# Side-chain changes in a minibinder against a bacterial L,D-transpeptidase domain

Target, a bacterial L,D-TPase catalytic domain-containing protein: MLDLVASLVVDLSDQKLTVYNSNHDVVRVIPVSTGKASTPTPIFDTKVFTKYRAVTLRGRTYTVPGVPYTMCVSANEAICMHAAPWQENAGKAFGVPRSNGCVRMPLAHARWLFENTPKGTPVSIQA

Starting binder, a helical design of 75 residues: NELSEEEKEERRKMIKEMLMGMKEMKKQIKDLGNPSKQDLENYSDMMKEMAEFILARKDLASKEILKELKEILFN

The predicted pose of the binder on its target:
């Protein structure tokens, strides 16, 4: 049986997330906004630990209510992938680093990815 | 082109949510007592991003919301 989403690769240089199926075919290429230089997204191999259809993302100095389609890729939930409707609706293009470390993507792509990506799916964040 | 009435209502709701988030972040930075340089930069960047979201369609923000936005940014 073909798994539609088998692994994810985030390319920090290209600001893209590539979705691979179980045959290693590219299923989708998603433009993303990862961490700015001052708050970089870390380079590491990981997996999807937790999934939230909607969640308030809270850090030391930020609170973003109702963030949709969030998948965290660190056990402490410091690094997550999610929709960023505030960025999208302000006309701020994806494909450019903008975040405080999380992987932001367009709403439609975040929804599709959330609905098709099981917990435990390998995620590689690369330079 | 012009947003539908449903889309405008969704944007008004998001504007209110972003303002609430900005209020909470201002409280968070105040409550830290001795924030680091990185804490202050993160706070400033997020406040700017949320303010830009509101101001991108300020025609959909009430006078009260715009007053509160000014108070948050300049007080």
């Amino acid at each position: 049986m073909l798994d539609l989403v088998a692994s994810l690769v985030v390319d920090l240089s290209d600001q893209k997330l590539t979705v691979y199926n179980s045959n290693h075919d590219v299923v989708r290429v998603i433009p993303v906004s990862t961490g700015k230089a001052s708050t970089p997204t870390p380079i590491f191999d990981t997996k999807v630990f937790t999934k939230y259809r909607a969640v308030t993302l809270r850090g030391r100095t930020y609170t973003v209510p109702g963030v949709p389609y969030t998948m965290c890729v660190s056990a402490n939930e410091a690094i997550c992938m999610h929709a960023a409707p505030w960025q999208e609706n302000a006309g701020k293009a994806f494909g450019v680093p903008r975040s405080n470390g999380c992987v932001r993507m367009p709403l439609a792509h975040a929804r599709w990815l959330f609905e098709n990506t099981p917990k435990g799916t390998p995620v590689s964040i690369q330079a | 082109n012009e947003l539908s009435e449903e889309e405008k209502e969704e944007r008004r709701k998001m504007i209110k949510e972003m303002l609430m988030g900005m209020k909470e972040m201002k409280k968070q930075i105040k409550d830290l007592g001795n924030p680091s340089k990185q804490d202050l930069e993160n706070y400033s960047d997020m406040m700017k991003e949320m303010a830009e979201f509101i101001l991108a369609r300020k025609d959909l923000a009430s006078k009260e919301i715009l007053k509160e936005l000014k108070e948050i940014l300049f007080n």

The site on the target combined a loop running from Arg58 to Gly66, a helical patch bearing Pro85, Trp86 and Asn89, and basic residues including Lys36, Lys92 and Arg104. All structures and binding changes described here were computational predictions, not observations. Each mutant was made from the incumbent, the best design up to that point, and compared with it.

## Leucine in place of Asp39, methionine in place of Phe53

This mutant was predicted to be a far looser binder than the starting design. The binder's Asp39 had formed a salt bridge with target Arg60, while its Phe53 lay against target Trp86 and Asn89. The mutant could not be placed reliably, and the effects of losing the charge and the ring could not be separated.

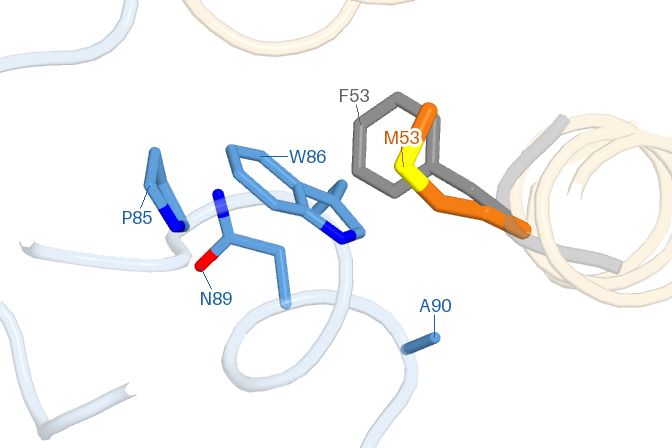
Methionine (orange) in place of Phe53 (gray), with the mutant laid onto the earlier pose and target Pro85, Trp86, Asn89 and Ala90 in blue. These views use one predicted model apiece and draw its polar contacts as dashes; the discussion ignores those that don't recur across predictions.

## Tyrosine in place of Glu10, asparagine in place of Gln38

Computationally, the binder carrying both changes bound comparably to the incumbent. Glu10 had lacked a steady partner, and tyrosine only grazed target Pro68. Gln38 had brushed target Ser38 and Thr39; the shorter amide reached only the serine.

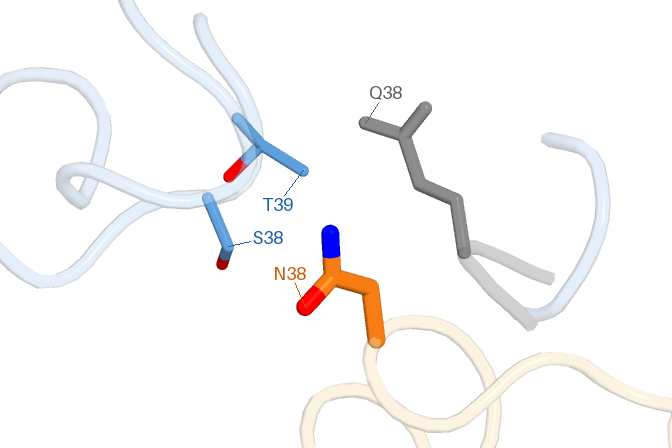
Asparagine in place of Gln38, with target Ser38 and Thr39.

## Aspartate in place of Gln38

Swapping in aspartate left predicted binding about as good as before. Like asparagine, it merely skimmed target Ser38, suggesting that length and charge mattered little at this edge.

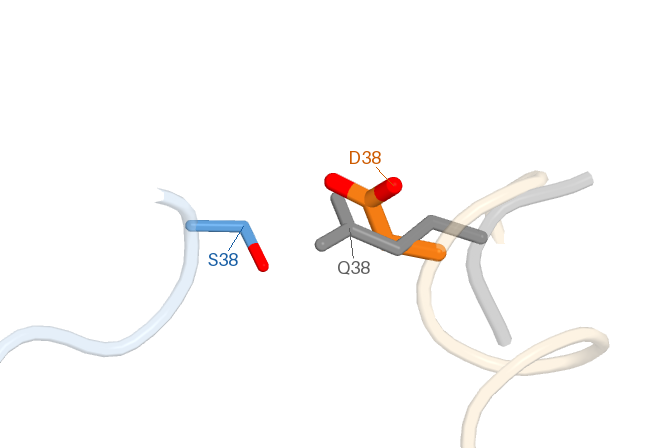
Aspartate in place of Gln38 beside target Ser38, with the old binder laid onto the new pose.

## Serine in place of Met25

When serine went in, predicted affinity rose sharply, and this mutant became the incumbent. Methionine had rested against target Tyr62 and Thr63. Serine kept the tyrosine contact and hydrogen-bonded to the backbone of Thr63. Nearby, binder Gln28 bonded to that backbone too, binder Asp39 settled against target Arg60, and binder Tyr43 gained a backbone hydrogen bond with target Thr61. A small polar side chain probably let the loop nestle closer and satisfy its polar groups.

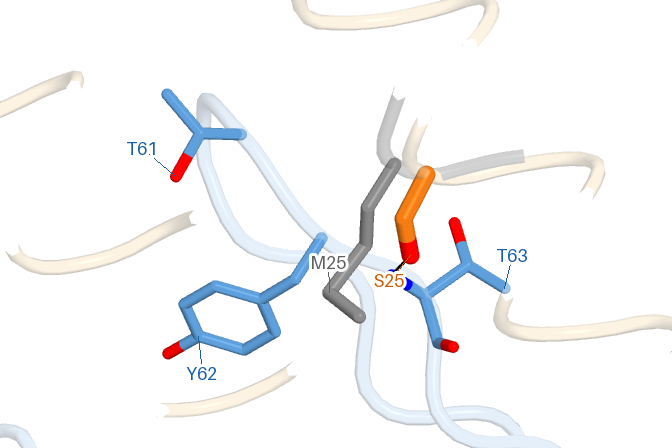
Serine in place of Met25, with target Thr61, Tyr62 and Thr63.

## Arginine in place of Glu24, serine in place of Asp39

The prediction for this pair was greatly reduced binding. Arginine retained Glu24's contact with target Thr63 but forfeited its salt bridge to Arg58, while serine gave up the bridge to target Arg60. Removing both acids from a positively charged loop plausibly outweighed the contacts gained elsewhere.

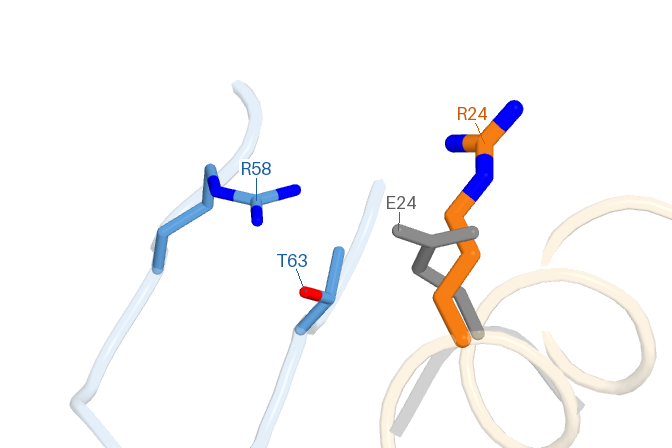
Arginine in place of Glu24, with target Arg58 and Thr63.

## Serine in place of Gln28

For this mutant, the computed strength of binding shrank. Glutamine had hydrogen-bonded to the target backbone at Gly59 and Thr63, and to the Thr63 side chain, while lying against Thr61 and Tyr62. Serine kept only the Thr61 contact. It apparently lacked the reach of a long amide, which can donate and accept hydrogen bonds across a loop.

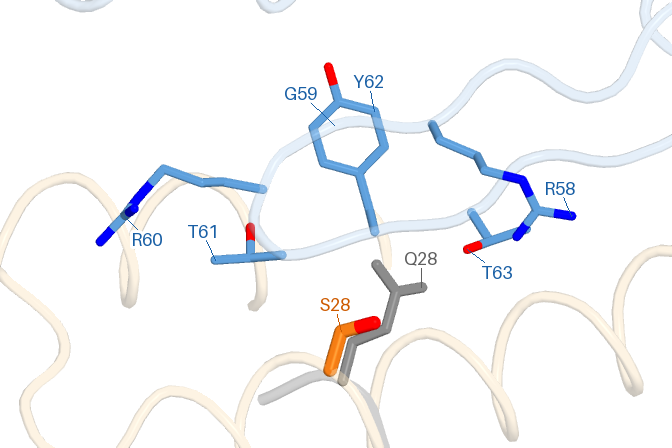
Serine in place of Gln28, with the target loop from Arg58 through Thr63.

## Isoleucine in place of Ser25

Isoleucine gave a far looser predicted binder than the incumbent. No dependable bound arrangement emerged, so the explanation remained an inference: a bulky, branched side chain could not reproduce serine's hydrogen bond to target Thr63 and may have crowded the loop.

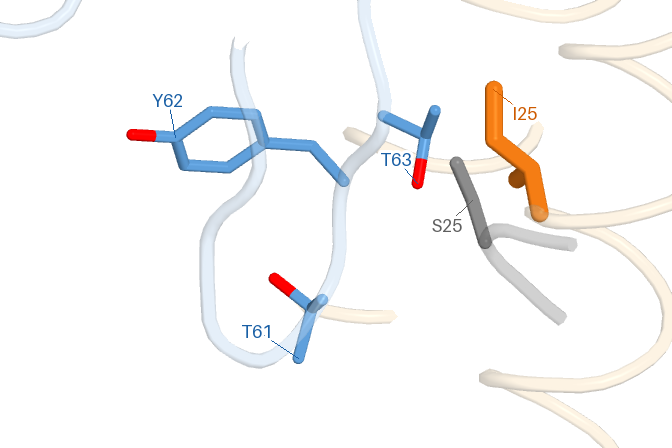
Isoleucine in place of Ser25, with target Thr61, Tyr62 and Thr63.

## Isoleucine in place of Met50, aspartate in place of Glu52

In the calculation, this mutant bound more favorably than the incumbent and succeeded it, carrying both changes forward with Ser25. Met50 had only brushed target Thr63 and Val64, whereas isoleucine packed against target Trp86, as binder Met14 now did too. Aspartate preserved Glu52's salt bridge to target Lys92. Better nonpolar cover for the indole ring was a plausible cause, although neither change was tested alone.

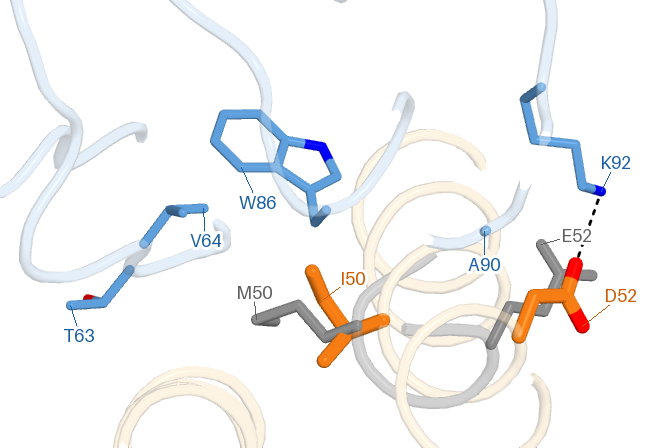
Isoleucine in place of Met50 and aspartate in place of Glu52, with target Thr63, Val64, Trp86, Ala90 and Lys92.

## Tyrosine in place of Glu49, tryptophan in place of Phe53

Introducing these two aromatics left a weaker predicted binder. Tyrosine spread over target Val64, Pro85, Trp86 and Asn89 but sacrificed Glu49's salt bridge to target Arg104. Tryptophan found no lasting contact where Phe53 had met target Trp86 and Asn89. The binder also shifted, and its Arg11 and Met14 lost hold of the helical patch, suggesting that the added bulk fitted poorly.

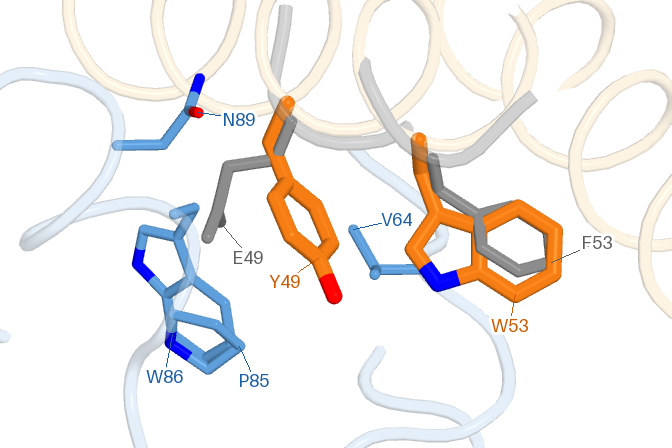
Tyrosine in place of Glu49 and tryptophan in place of Phe53 near target Val64, Pro85, Trp86 and Asn89, with the old binder laid onto the new pose.

## Phenylalanine in place of Met46, proline in place of Glu49

With these changes in the binder, modelled affinity fell. Phenylalanine kept methionine's contacts with target Tyr62 and Val64 and added Trp86 and Asn100. Proline, however, lost the salt bridge to target Arg104 and scarcely reached Trp86. Lacking a backbone amide hydrogen, it may also have disturbed the binder's second helix.

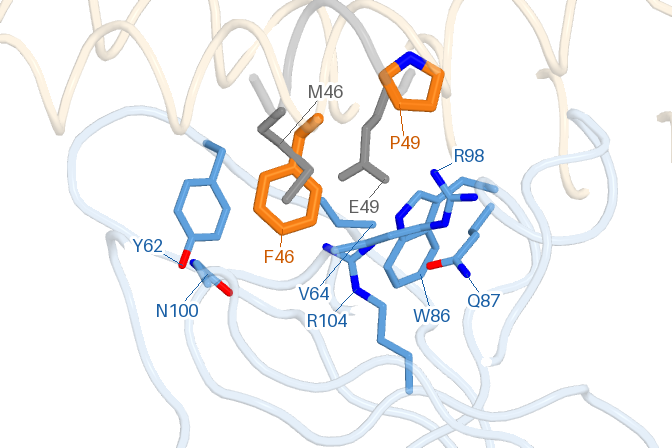
Phenylalanine in place of Met46 and proline in place of Glu49, with target Tyr62, Val64, Trp86, Gln87, Arg98, Asn100 and Arg104.

## Leucine in place of Glu17

The prediction here was essentially no effect on binding. Glutamate and leucine both leaned on target Pro65, a contact that apparently did not depend on charge.

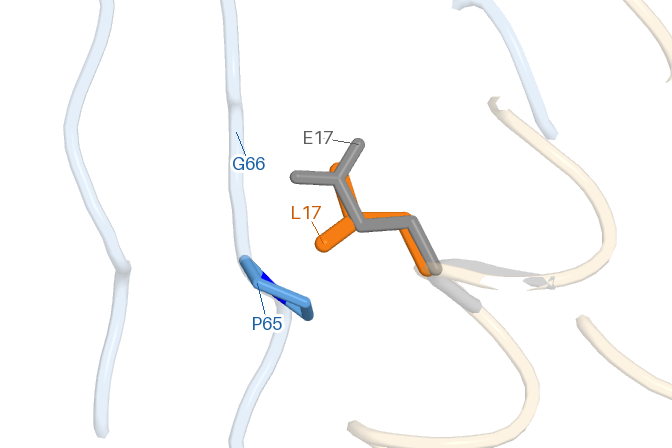
Leucine in place of Glu17, with target Pro65 and Gly66.

## Threonine in place of Asp39

For the threonine mutant, predicted binding strength dropped steeply. Aspartate had paired with target Arg60 and rested against Thr61; threonine only grazed the latter. The binder moved, and its Ser25, Gln28 and Asp45 each lost an interaction. This lone change implicated Asp39 as an anchor for the surrounding interface.

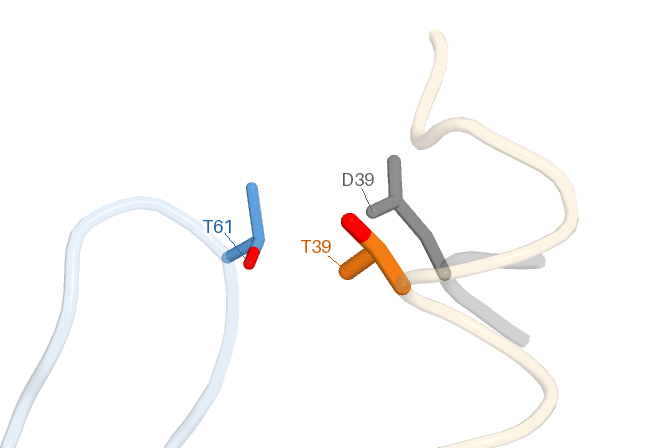
Threonine in place of Asp39 beside target Thr61, with the old binder laid onto the new pose.

## Aspartate in place of Glu71

The resulting binder was predicted to be about as tight as the incumbent. Neither acid, sitting on the binder's third helix, made sustained contact with the target.

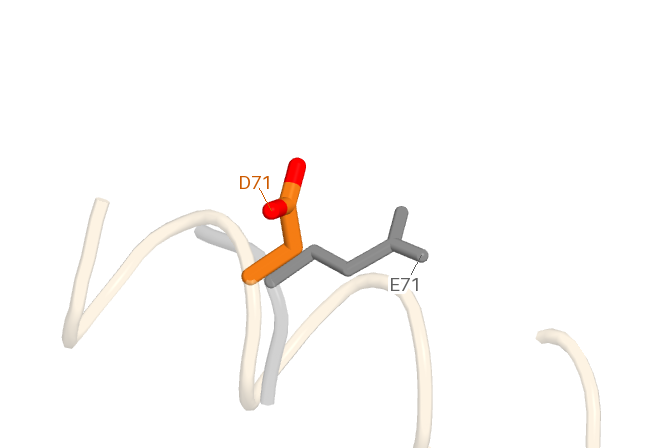
Aspartate in place of Glu71, with no target residue near enough to draw.

## Phenylalanine in place of Met14, leucine in place of Glu17

Computationally, this mutant bound much as the incumbent did. Phenylalanine covered target Pro85 and Trp86 just as methionine had, and leucine again took over glutamate's contact with target Pro65. Either nonpolar side chain seemed adequate at binder position 14.

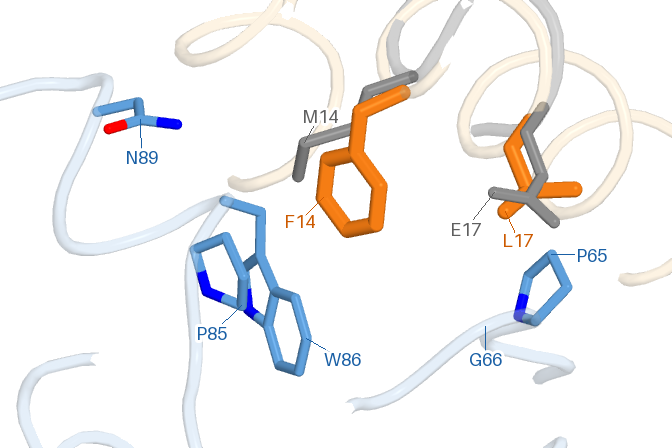
Phenylalanine in place of Met14 and leucine in place of Glu17, with target Pro65, Gly66, Pro85, Trp86 and Asn89.

## Leucine in place of Arg11

Swapping in leucine left a roughly equal binder by prediction. Both side chains lay against target Asn89, so arginine's positive charge appeared dispensable.

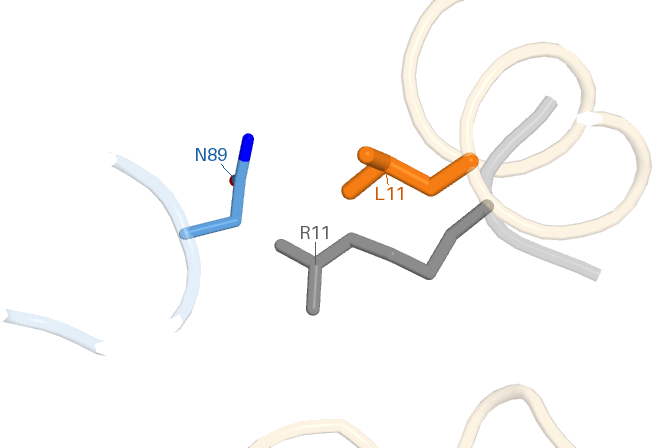
Leucine in place of Arg11, with target Asn89.

## Glutamine in place of Glu17, proline in place of Asp39

When these two went in, predicted affinity fell greatly. Glutamine maintained the contact with target Pro65, but proline lost aspartate's hold on target Arg60 and Thr61. Since binder position 17 had tolerated leucine and position 39 had not tolerated threonine, proline was the likelier cause.

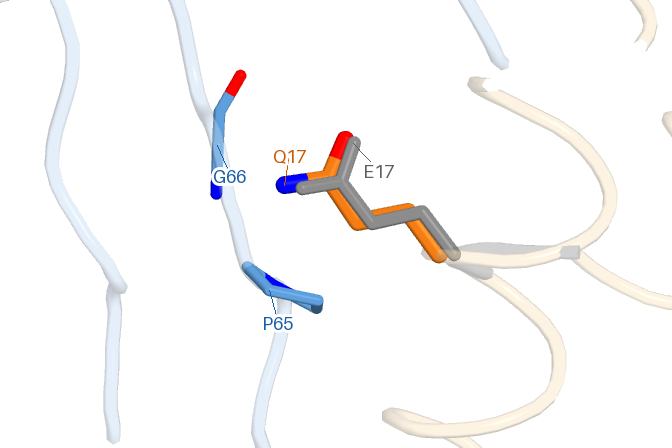
Glutamine in place of Glu17, with target Pro65 and Gly66.

## The final design and what the target favored

The best design carried serine in place of Met25, isoleucine in place of Met50 and aspartate in place of Glu52. It was predicted to bind far better than the start, with a confidently modelled interface.

Final sequence: NELSEEEKEERRKMIKEMLMGMKESKKQIKDLGNPSKQDLENYSDMMKEIADFILARKDLASKEILKELKEILFN

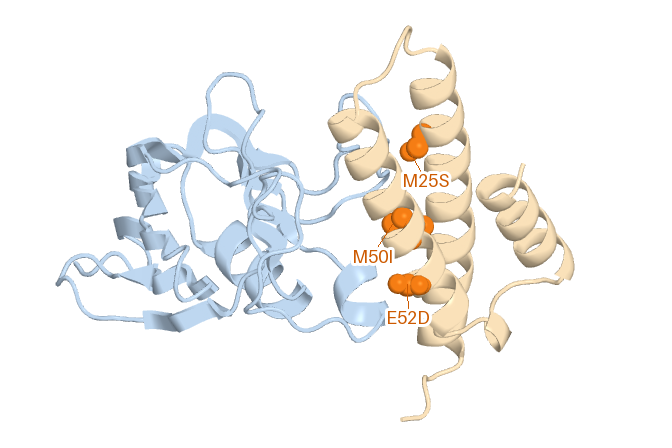
The final complex, with the target pale blue, the binder pale orange and the side chains differing from the start as orange spheres.

Along the target's Arg58 to Thr63 stretch, the predictions favored a close polar fit from the binder: a small hydrogen-bonding serine at 25, a long amide at 28 and aspartate at 39, facing target Arg60. Around target Trp86 they favored nonpolar cover, supplied by binder Ile50, Phe53 and either methionine or phenylalanine at 14. Binder acids at 24, 49 and 52 met target Arg58, Arg104 and Lys92 respectively, although none was varied alone.

Binder positions 10, 11, 17, 38 and 71 tolerated substitution without predicted gain. The predictions argued against bulk at 25, a short side chain at 28 and loss of the acid at 39. Less certainly, they also disfavored reversing the charge at 24, enlarging the ring at 53, or trading the salt bridge at 49 for an aromatic residue or proline.